# Shaping a nanobody interface against PylS

A helical leucine stands out in this site on archaeal PylS, the pyrrolysyl-tRNA synthetase, because all three of the nanobody's binding loops, CDR1, CDR2 and CDR3, converge on it.

Target: MSDLVSSNEKEIAGMLRSPSRHQLAALEEDLAAALIARGFIEVKTPAFVSVASLEKMTITPEHPLYKQVFMIDDKRCLRPMHAMNLYYVMRKLRDHTDGPVKIFEIGSCFRKESHSGSHLEEFTMLNLVELGPEGDATEALKDHIGAVMKVTGLEYTLVREESDVYVETLDVEIDGGEVASGAVGPHVLDNAHDIHEPWSGIGFGLERLLMIMNEKSTVKKTGRSLSYLNGAKIN

Starting nanobody: EVQLVESGGGLVQPGGSLTLSCAASGFNESILLRAWYRQAPGKKRELVAFIYPGGSPHYMKSVKGRFTISRDNAKNSVYLQMNSLRAEDTAVYYCAAIDHWKHHKYWGQGTLVTVSS

A model of the two together, with the target as the first chain:
């Protein structure tokens, strides 16, 4: 008998025979464990956010990103990013410690898709931030990136640039494609959130990381889906 | 092409007032954060105040209560009303337009404010 039996059917049969965590959930668990081991506090903030919080991030009706926001009503929307909530939590935790504040959130973010097909409208972001790092903030961020990327097992390149609006940006690339976007503050917006110390932070799209880890051609195979389960087509 | 031009600088006595203006040209700036910075001799450029596209202002502690930032999006202009001026307010004042999402900042050439008897 040929070995041409669909690998897709074999993958489905294997999952039915030996249940395990969804690959995205397993990645989330491993990343959370690695960051907790490094002293990061996991936070869970609402996915429903106010339209006013968008404006605090300079996302107004005239801004191109506004068109990508899923509005619930004239006062509420689905978060397009973690940043506004993380500014708030970081600032409040500062009142409770003199040391660095290290937090992360893993959760869904929502943006209307352009026609590129390279993004999901509901996707999973890991965002981490450190307020008041000891020593060089850029070196601390590089260490945190290293810990995240070690979980994935992927080889990567760091792209560092001086910035007009931050101290610098620090992005993670794999084969010339961006998988994470990071920055070292301060930033002018910090003052509106009562943040007055250096910080570093970075965001990773987990479906894209998982796509690369599993050698898939599209994030549609690694994200939330009615057509794919752990990359195997079910319909 | 973006250009920012400051005006209104000059010599003023302590306790006096001065209004700075910054006109922008070359684009629709209604989505940008507008800001004033200053640089005193021998010191680093520092933020003074900024204002959201929708008009909500924010001030550094050293000027809060004495300075007022405002914007007129129809005229592509931002203003800094400076009251109760002190010798330590002496600096070159720069306006800026900041695109947070494109990581880009535009600067004017500066206007000198001298607070002296």
């Amino acid at each position: 008998m040929s070995d041409l039996v669909s690998s897709n059917e074999k993958e489905i049969a294997g999952m039915l025979r030996s249940p395990s965590r969804h690959q995205l959930a397993a990645l989330e668990e491993d990343l959370a464990a690695a960051l907790i081991a490094r002293g990061f506090i996991e936070v869970k903030t609402p996915a429903f956010v106010s339209v006013a919080s968008l404006e605090k991030m300079t996302i107004t009706p005239e801004h191109p990103l506004y068109k990508q926001v899923f509005m619930i009503d004239d006062k509420r929307c689905l978060r397009p990013m973690h940043a506004m909530n993380l500014y708030y939590v970081m600032r409040k935790l500062r009142d409770h410690t003199d040391g660095p504040v290290k937090i992360f959130e893993i959760g869904s973010c929502f943006r209307k898709e352009s026609h590129s097909g390279s993004h999901l409208e509901e996707f999973t972001m890991l965002n981490l931030v450190e307020l008041g790092p000891e020593g060089d903030a850029t070196e601390a961020l590089k260490d945190h990136i290293g810990a995240v990327m070690k979980v994935t097992g992927l080889e990567y390149t760091l792209v560092r640039e001086e910035s007009d609006v931050y101290v610098e940006t620090l992005d993670v690339e794999i084969d010339g494609g961006e998988v994470a976007s990071g920055a070292v503050g301060p930033h002018v917006l910090d003052n509106a959130h009562d943040i007055h110390e250096p910080w570093s932070g970075i965001g990773f799209g987990l479906e894209r990381l998982l796509m690369i880890m599993n050698e898939k051609s599209t994030v549609k195979k690694t994200g939330r889906s009615l057509s794919y389960l752990n990359g195997a087509k079910i319909n | 092409e973006v250009q920012l031009v400051e005006s209104g600088g000059g010599l003023v006595q302590p306790g006096g007032s001065l209004t700075l203006s910054c006109a922008a040209s070359g684009f629709n700036e209604s989505i940008l954060l507008r800001a004033w910075y200053r640089q005193a001799p021998g010191k680093k450029r520092e933020l003074v105040a900024f204002i959201y596209p929708g008009g909500s202002p924010h001030y550094m502690k050293s000027v809060k209560g004495r300075f007022t930032i405002s914007r007129d999006n129809a005229k592509n202009s931002v203003y800094l009303q400076m009251n109760s001026l002190r010798a330590e307010d002496t600096a070159v004042y720069y306006c800026a337009a900041i695109d947070h999402w494109k990581h880009h900042k535009y600067w004017g050439q500066g206007t000198l404010v001298t607070v002296s008897s």

That leucine is the target's Leu189, flanked by Val188 and Ala192. Nearby, the binder's Trp101 lies against target Met57, Ile59, His63, Leu65 and Met81. Numbering runs sequentially along each chain and follows no antibody scheme.

Nothing here is measured: the structures and binding effects are computed, and are plausible estimates at best. Each design mutates the baseline, meaning the best nanobody so far.

## 1. Tyr52 to Trp

Tyr52, in CDR2, hydrogen-bonds to the backbone of target Lys56 and rests against Lys56, Thr58, Leu189 and Ala192. With Trp here, predicted binding is weaker, and the baseline stands. No reliable docking emerges, so we can only infer that the indole is too bulky.

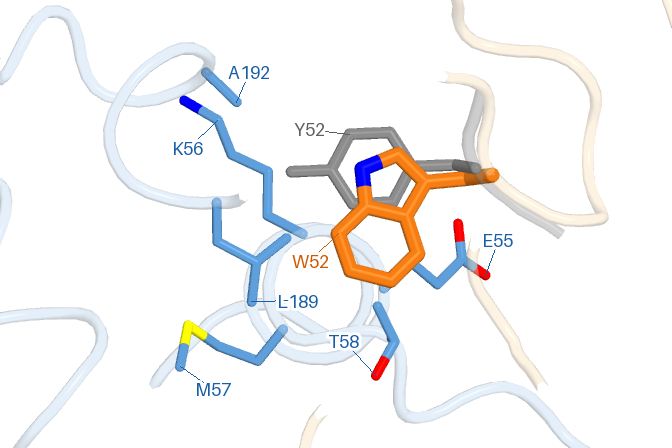
Tyr52 to Trp, laid onto the baseline pose, with the old side chain gray, the new one orange and target residues, including Lys56, Thr58 and Leu189, blue. Throughout, dashed lines are the polar contacts of just the one model drawn; the text follows the consensus of the predictions, so the two can differ.

## 2. Tyr52 to Phe

Phe keeps the ring of Tyr52 but drops the hydroxyl, and with it the bond to target Lys56. The modelled interface improves, and this becomes the baseline. Phe52 retains the old packing and adds target Glu55, while the binder's Phe50 reaches target Asn191. Without a hydroxyl to satisfy, the ring probably settles more comfortably.

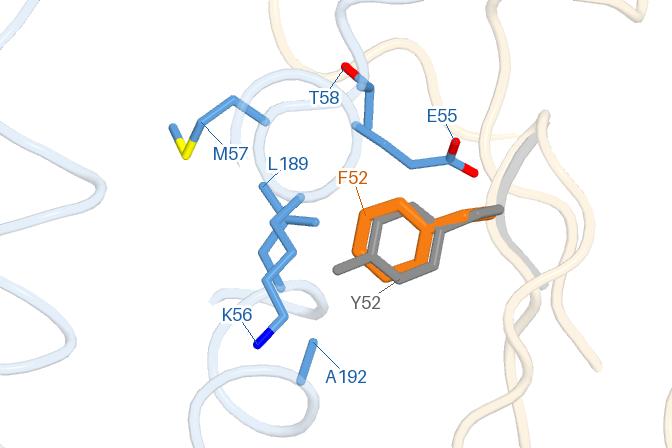
Tyr52 to Phe, among target Glu55, Lys56, Thr58, Leu189 and Ala192.

## 3. Phe50 to Leu and Gly54 to Tyr

In CDR2, Phe50 covers target Val188, Asn191 and Ala192, while Gly54 only grazes target Glu55. Changing them to Leu and Tyr gives a far poorer predicted binder, which is set aside. It has no dependable placement on the target. Losing a ring or losing glycine's flexibility could each be responsible.

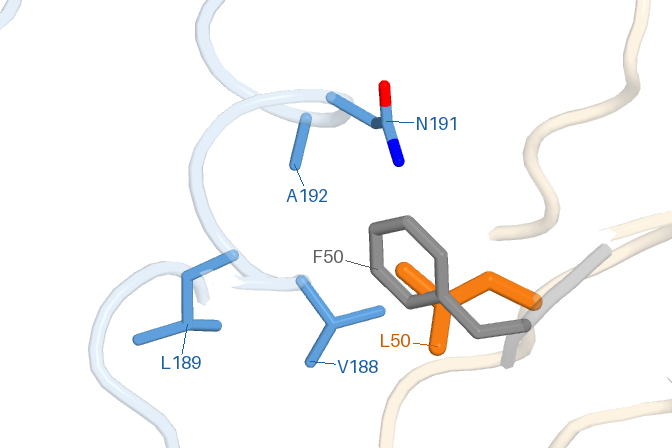
Phe50 to Leu, beside target Val188, Leu189, Asn191 and Ala192.

## 4. Phe50 to Asp

Here a short carboxylate replaces the ring lying over target Val188, Asn191 and Ala192. The mutation is predicted to destabilize the complex, so Phe50 stays. Asp50 hydrogen-bonds to Asn191 but loses the packing, and the binder's Leu33 trades target Thr58 and Leu189 for Val188. The polar bond apparently cannot repay the lost nonpolar contact.

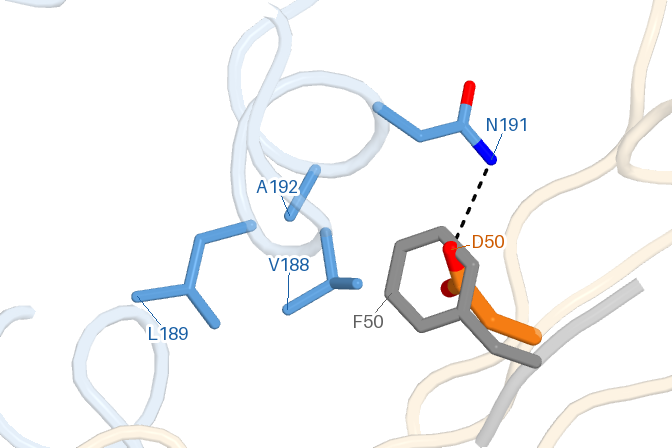
Phe50 to Asp, with target Val188, Asn191 and Ala192.

## 5. His103 to Glu

His103, in CDR3, leans on target Val165 and Tyr166. With Glu in its place, predicted binding is essentially unchanged, and the baseline keeps His. Glu103 touches the same residues, suggesting that this contact needs no ring.

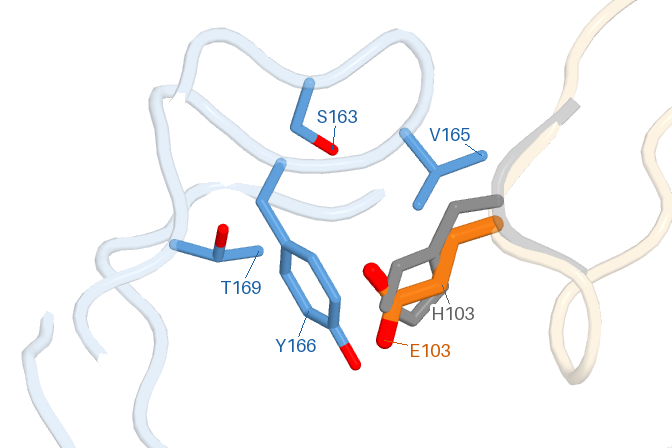
His103 to Glu, near target Val165 and Tyr166.

## 6. Pro53 to Ser

Pro53, in CDR2, sits against target Thr60. On mutation to Ser, the modelled interface deteriorates sharply, and Pro is retained. The variant's position on the target is uncertain. Proline restricts the backbone, so it may hold the loop in a shape that presents the binder's Phe50 and Phe52.

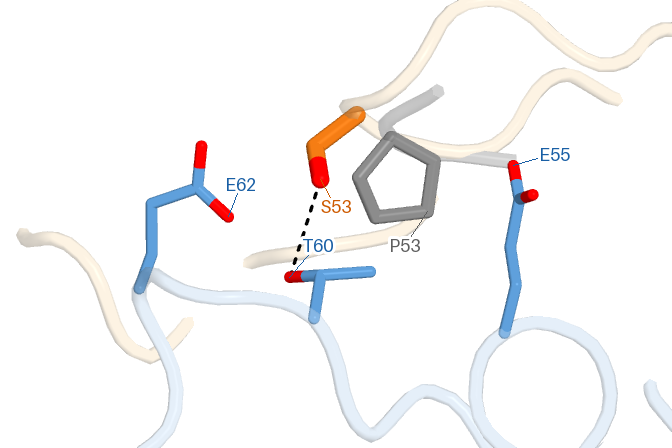
Pro53 to Ser, with target Glu55, Thr60 and Glu62.

## 7. Phe50 to Tyr

This mutation adds a hydroxyl to the ring that contacts target Val188, Asn191 and Ala192. Predicted binding is much weaker, and the baseline holds. There is no trustworthy complex to inspect, but the hydroxyl may find neither room nor a polar partner.

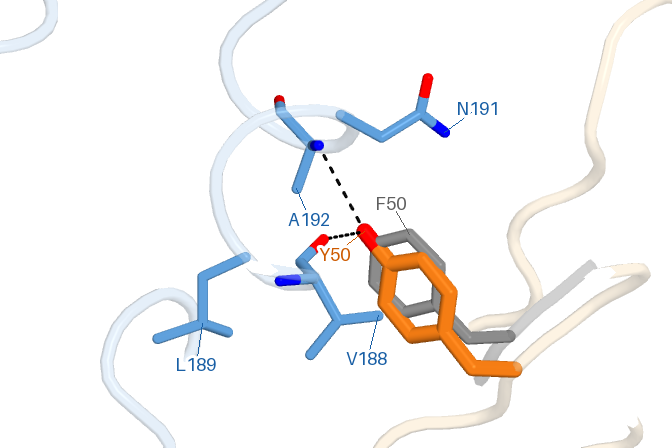
Phe50 to Tyr, alongside target Val188, Leu189, Asn191 and Ala192.

## 8. His103 to Lys

Lys brings a positive charge to where His103 meets target Val165 and Tyr166. The modelled interface is about as good as before, and the mutation is not kept. Those contacts persist. Since Glu and Lys behave alike, charge seems to matter little here.

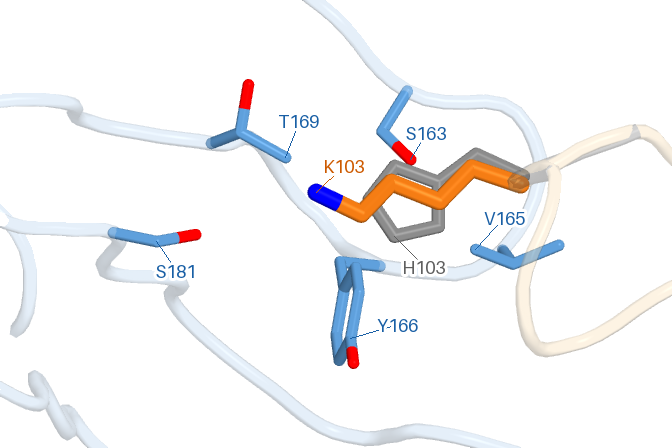
His103 to Lys, near target Ser163, Val165 and Tyr166.

## 9. His104 to Lys

Next along CDR3, His104 only brushes target Asp164 and Val165. Lys is predicted to stabilize the complex and joins Phe52 in the baseline. It forms a salt bridge with Asp164, which plausibly outweighs the contacts that the binder's Ser30 loses with target Thr60 and Glu62.

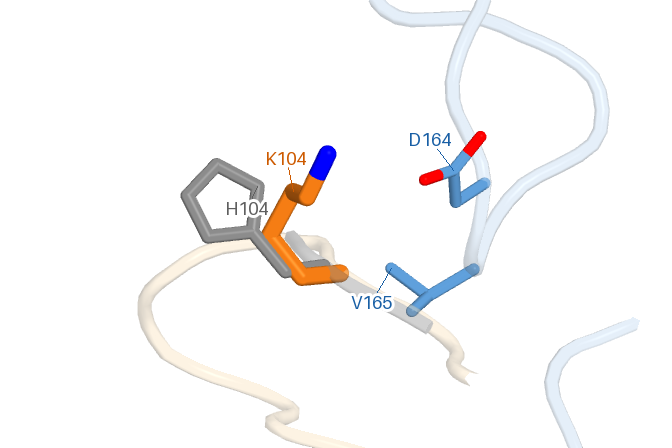
His104 to Lys, with target Asp164 and Val165.

## 10. His100 to Leu

His100, in CDR3, hydrogen-bonds to target His187 and nestles against it and Leu189. The Leu variant is a much poorer predicted binder and is dropped. Leu100 touches target Thr58, His187 and Leu189 without the hydrogen bond, and the binder's Phe50 loses target Asn191. The missing bond or an awkward shape could contribute, but the contacts do not settle the cause.

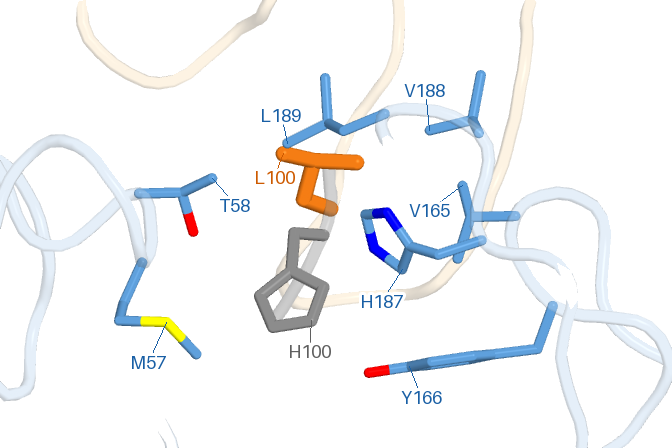
His100 to Leu, among target Thr58, His187 and Leu189.

## 11. Leu33 to His

Leu33, in CDR1, spans target Thr58 and Leu189. With His, predicted binding is far weaker, so Leu stays. No convincing bound arrangement appears. A rigid, polar ring probably suits this largely nonpolar contact badly.

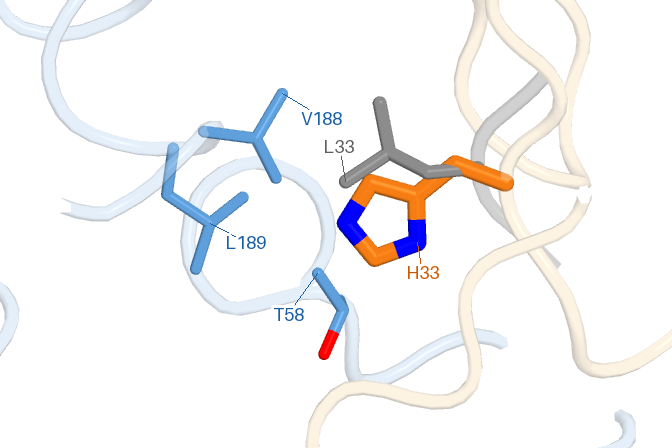
Leu33 to His, beside target Thr58, Val188 and Leu189.

## 12. Pro53 to Ala

In the current baseline, Pro53 contacts target Thr58. The modelled interface deteriorates with Ala, and the baseline is unchanged. Ala53 scarcely reaches target Thr60, and the binder's Leu33 slips from target Thr58 and Leu189 to Val188. This is consistent with proline organizing the surrounding interface.

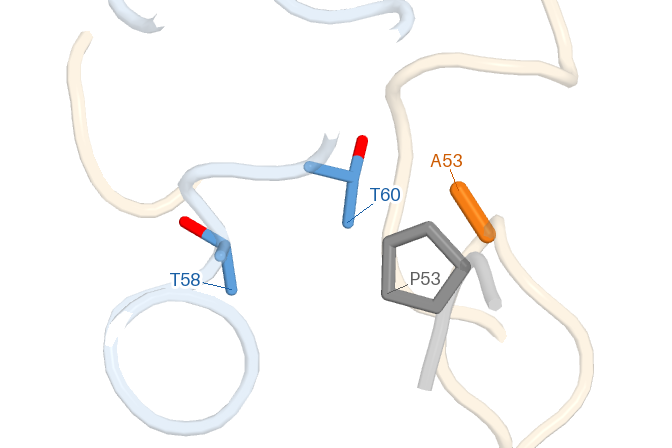
Pro53 to Ala, with target Thr58 and Thr60.

## 13. Phe52 to Glu

Phe52 lies among target Glu55, Lys56, Thr58, Leu189 and Ala192. Glu is predicted to destabilize the complex severely and is not carried forward. Of those partners, it keeps only Lys56. The binder's Ser30 regains target Thr60 and Glu62, but that apparently cannot offset exchanging a well-packed ring for a charge.

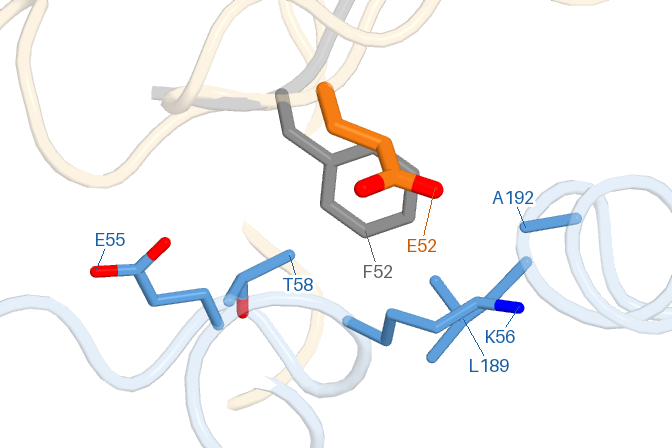
Phe52 to Glu, among target Lys56, Thr58, Leu189 and Ala192.

## 14. His58 to Val

The binder's His58, in CDR2, initially hydrogen-bonds to the backbone of target Asn191, but in this baseline it just rests on Ala192. With Val, predicted binding is stronger, giving a new baseline. Val58 contacts both Asn191 and Ala192, although the binder's Phe50 lets go of the latter. A compact nonpolar group may fit this helix better than an imidazole with no bond to it.

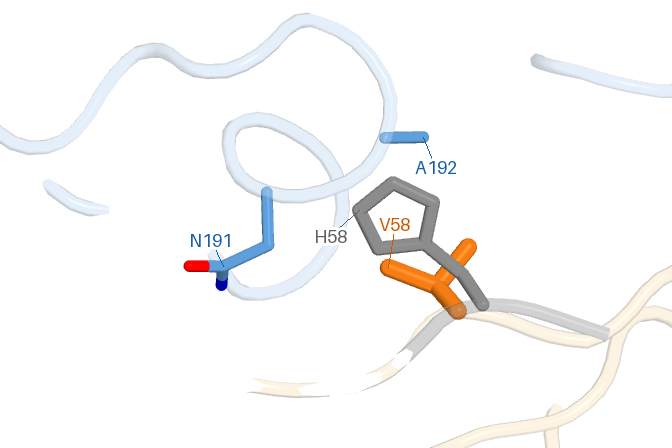
His58 to Val, next to target Asn191 and Ala192.

## 15. Phe50 to Leu and Pro53 to Leu

Phe50 now touches target Val188 and Asn191, and Pro53 touches target Thr58. When both become Leu, the modelled interface deteriorates greatly, and neither mutation is kept. The complex cannot be modelled with confidence. Other mutations at each position also fare poorly, so either or both could be to blame.

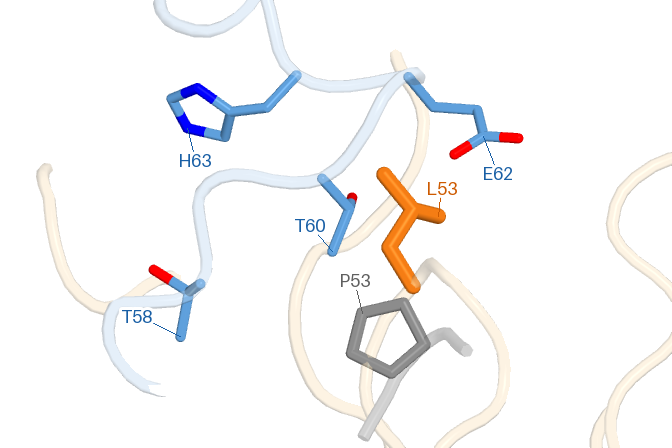
Pro53 to Leu, with target Thr58, Thr60, Glu62 and His63.

## 16. His100 to Val and His103 to Glu

His100 contacts target Met57, His187 and Leu189 and hydrogen-bonds to His187, while His103 lies against target Val165 and Tyr166. With Val and Glu in their places, the design is a better predicted binder, and both mutations enter the baseline.

Val100 meets target Thr58, His187 and Leu189, and Glu103 keeps the old partners. The binder's Lys105 loses a backbone hydrogen bond with target Asp164, though the two remain hydrogen-bonded. Glu103 alone is neutral in an earlier baseline, which hints at Val100, but Val is never tried alone. Val and Leu at position 100 touch the same residues and both lack the bond to His187, so shape may be what separates them.

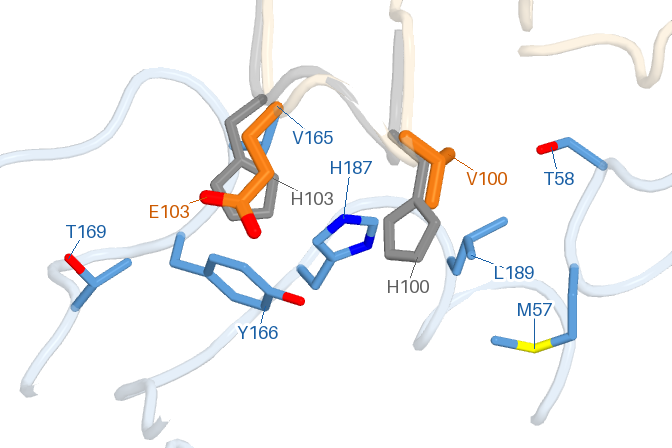
His100 to Val and His103 to Glu, with target Thr58, Val165, Tyr166, His187 and Leu189.

## The best design and what the target favors

Design 16 is the best overall, with far stronger predicted binding than the start. It carries Tyr52 to Phe, His58 to Val, His100 to Val, His103 to Glu and His104 to Lys.

Final nanobody: EVQLVESGGGLVQPGGSLTLSCAASGFNESILLRAWYRQAPGKKRELVAFIFPGGSPVYMKSVKGRFTISRDNAKNSVYLQMNSLRAEDTAVYYCAAIDVWKEKKYWGQGTLVTVSS

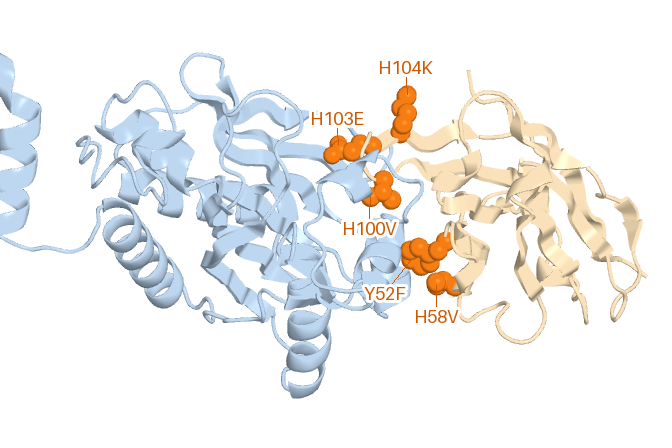
The final complex, with the target pale blue, the binder pale orange and the side chains that differ from the start as orange spheres.

The predictions favor a closely fitted nonpolar surface over target Thr58, Val188, Leu189 and Ala192. On the binder, that means Leu33, plain phenyl rings at 50 and 52, Pro53 and a compact Val58. Val100 suits the site too, at least alongside Glu103. The binder's Trp101 packs broadly and hydrogen-bonds to target Thr58 and the Met57 backbone, but no mutation tests its importance.

Toward target Asp164, the predictions favor Lys at binder position 104, while 103 accepts His, Glu or Lys. They disfavor acids or ring hydroxyls at 50 and 52, Trp at 52, His at 33, Leu at 100 and every replacement tried for Pro53. Hydrophobic character alone does not seem to be enough here: the side chain also needs a size and shape that fit.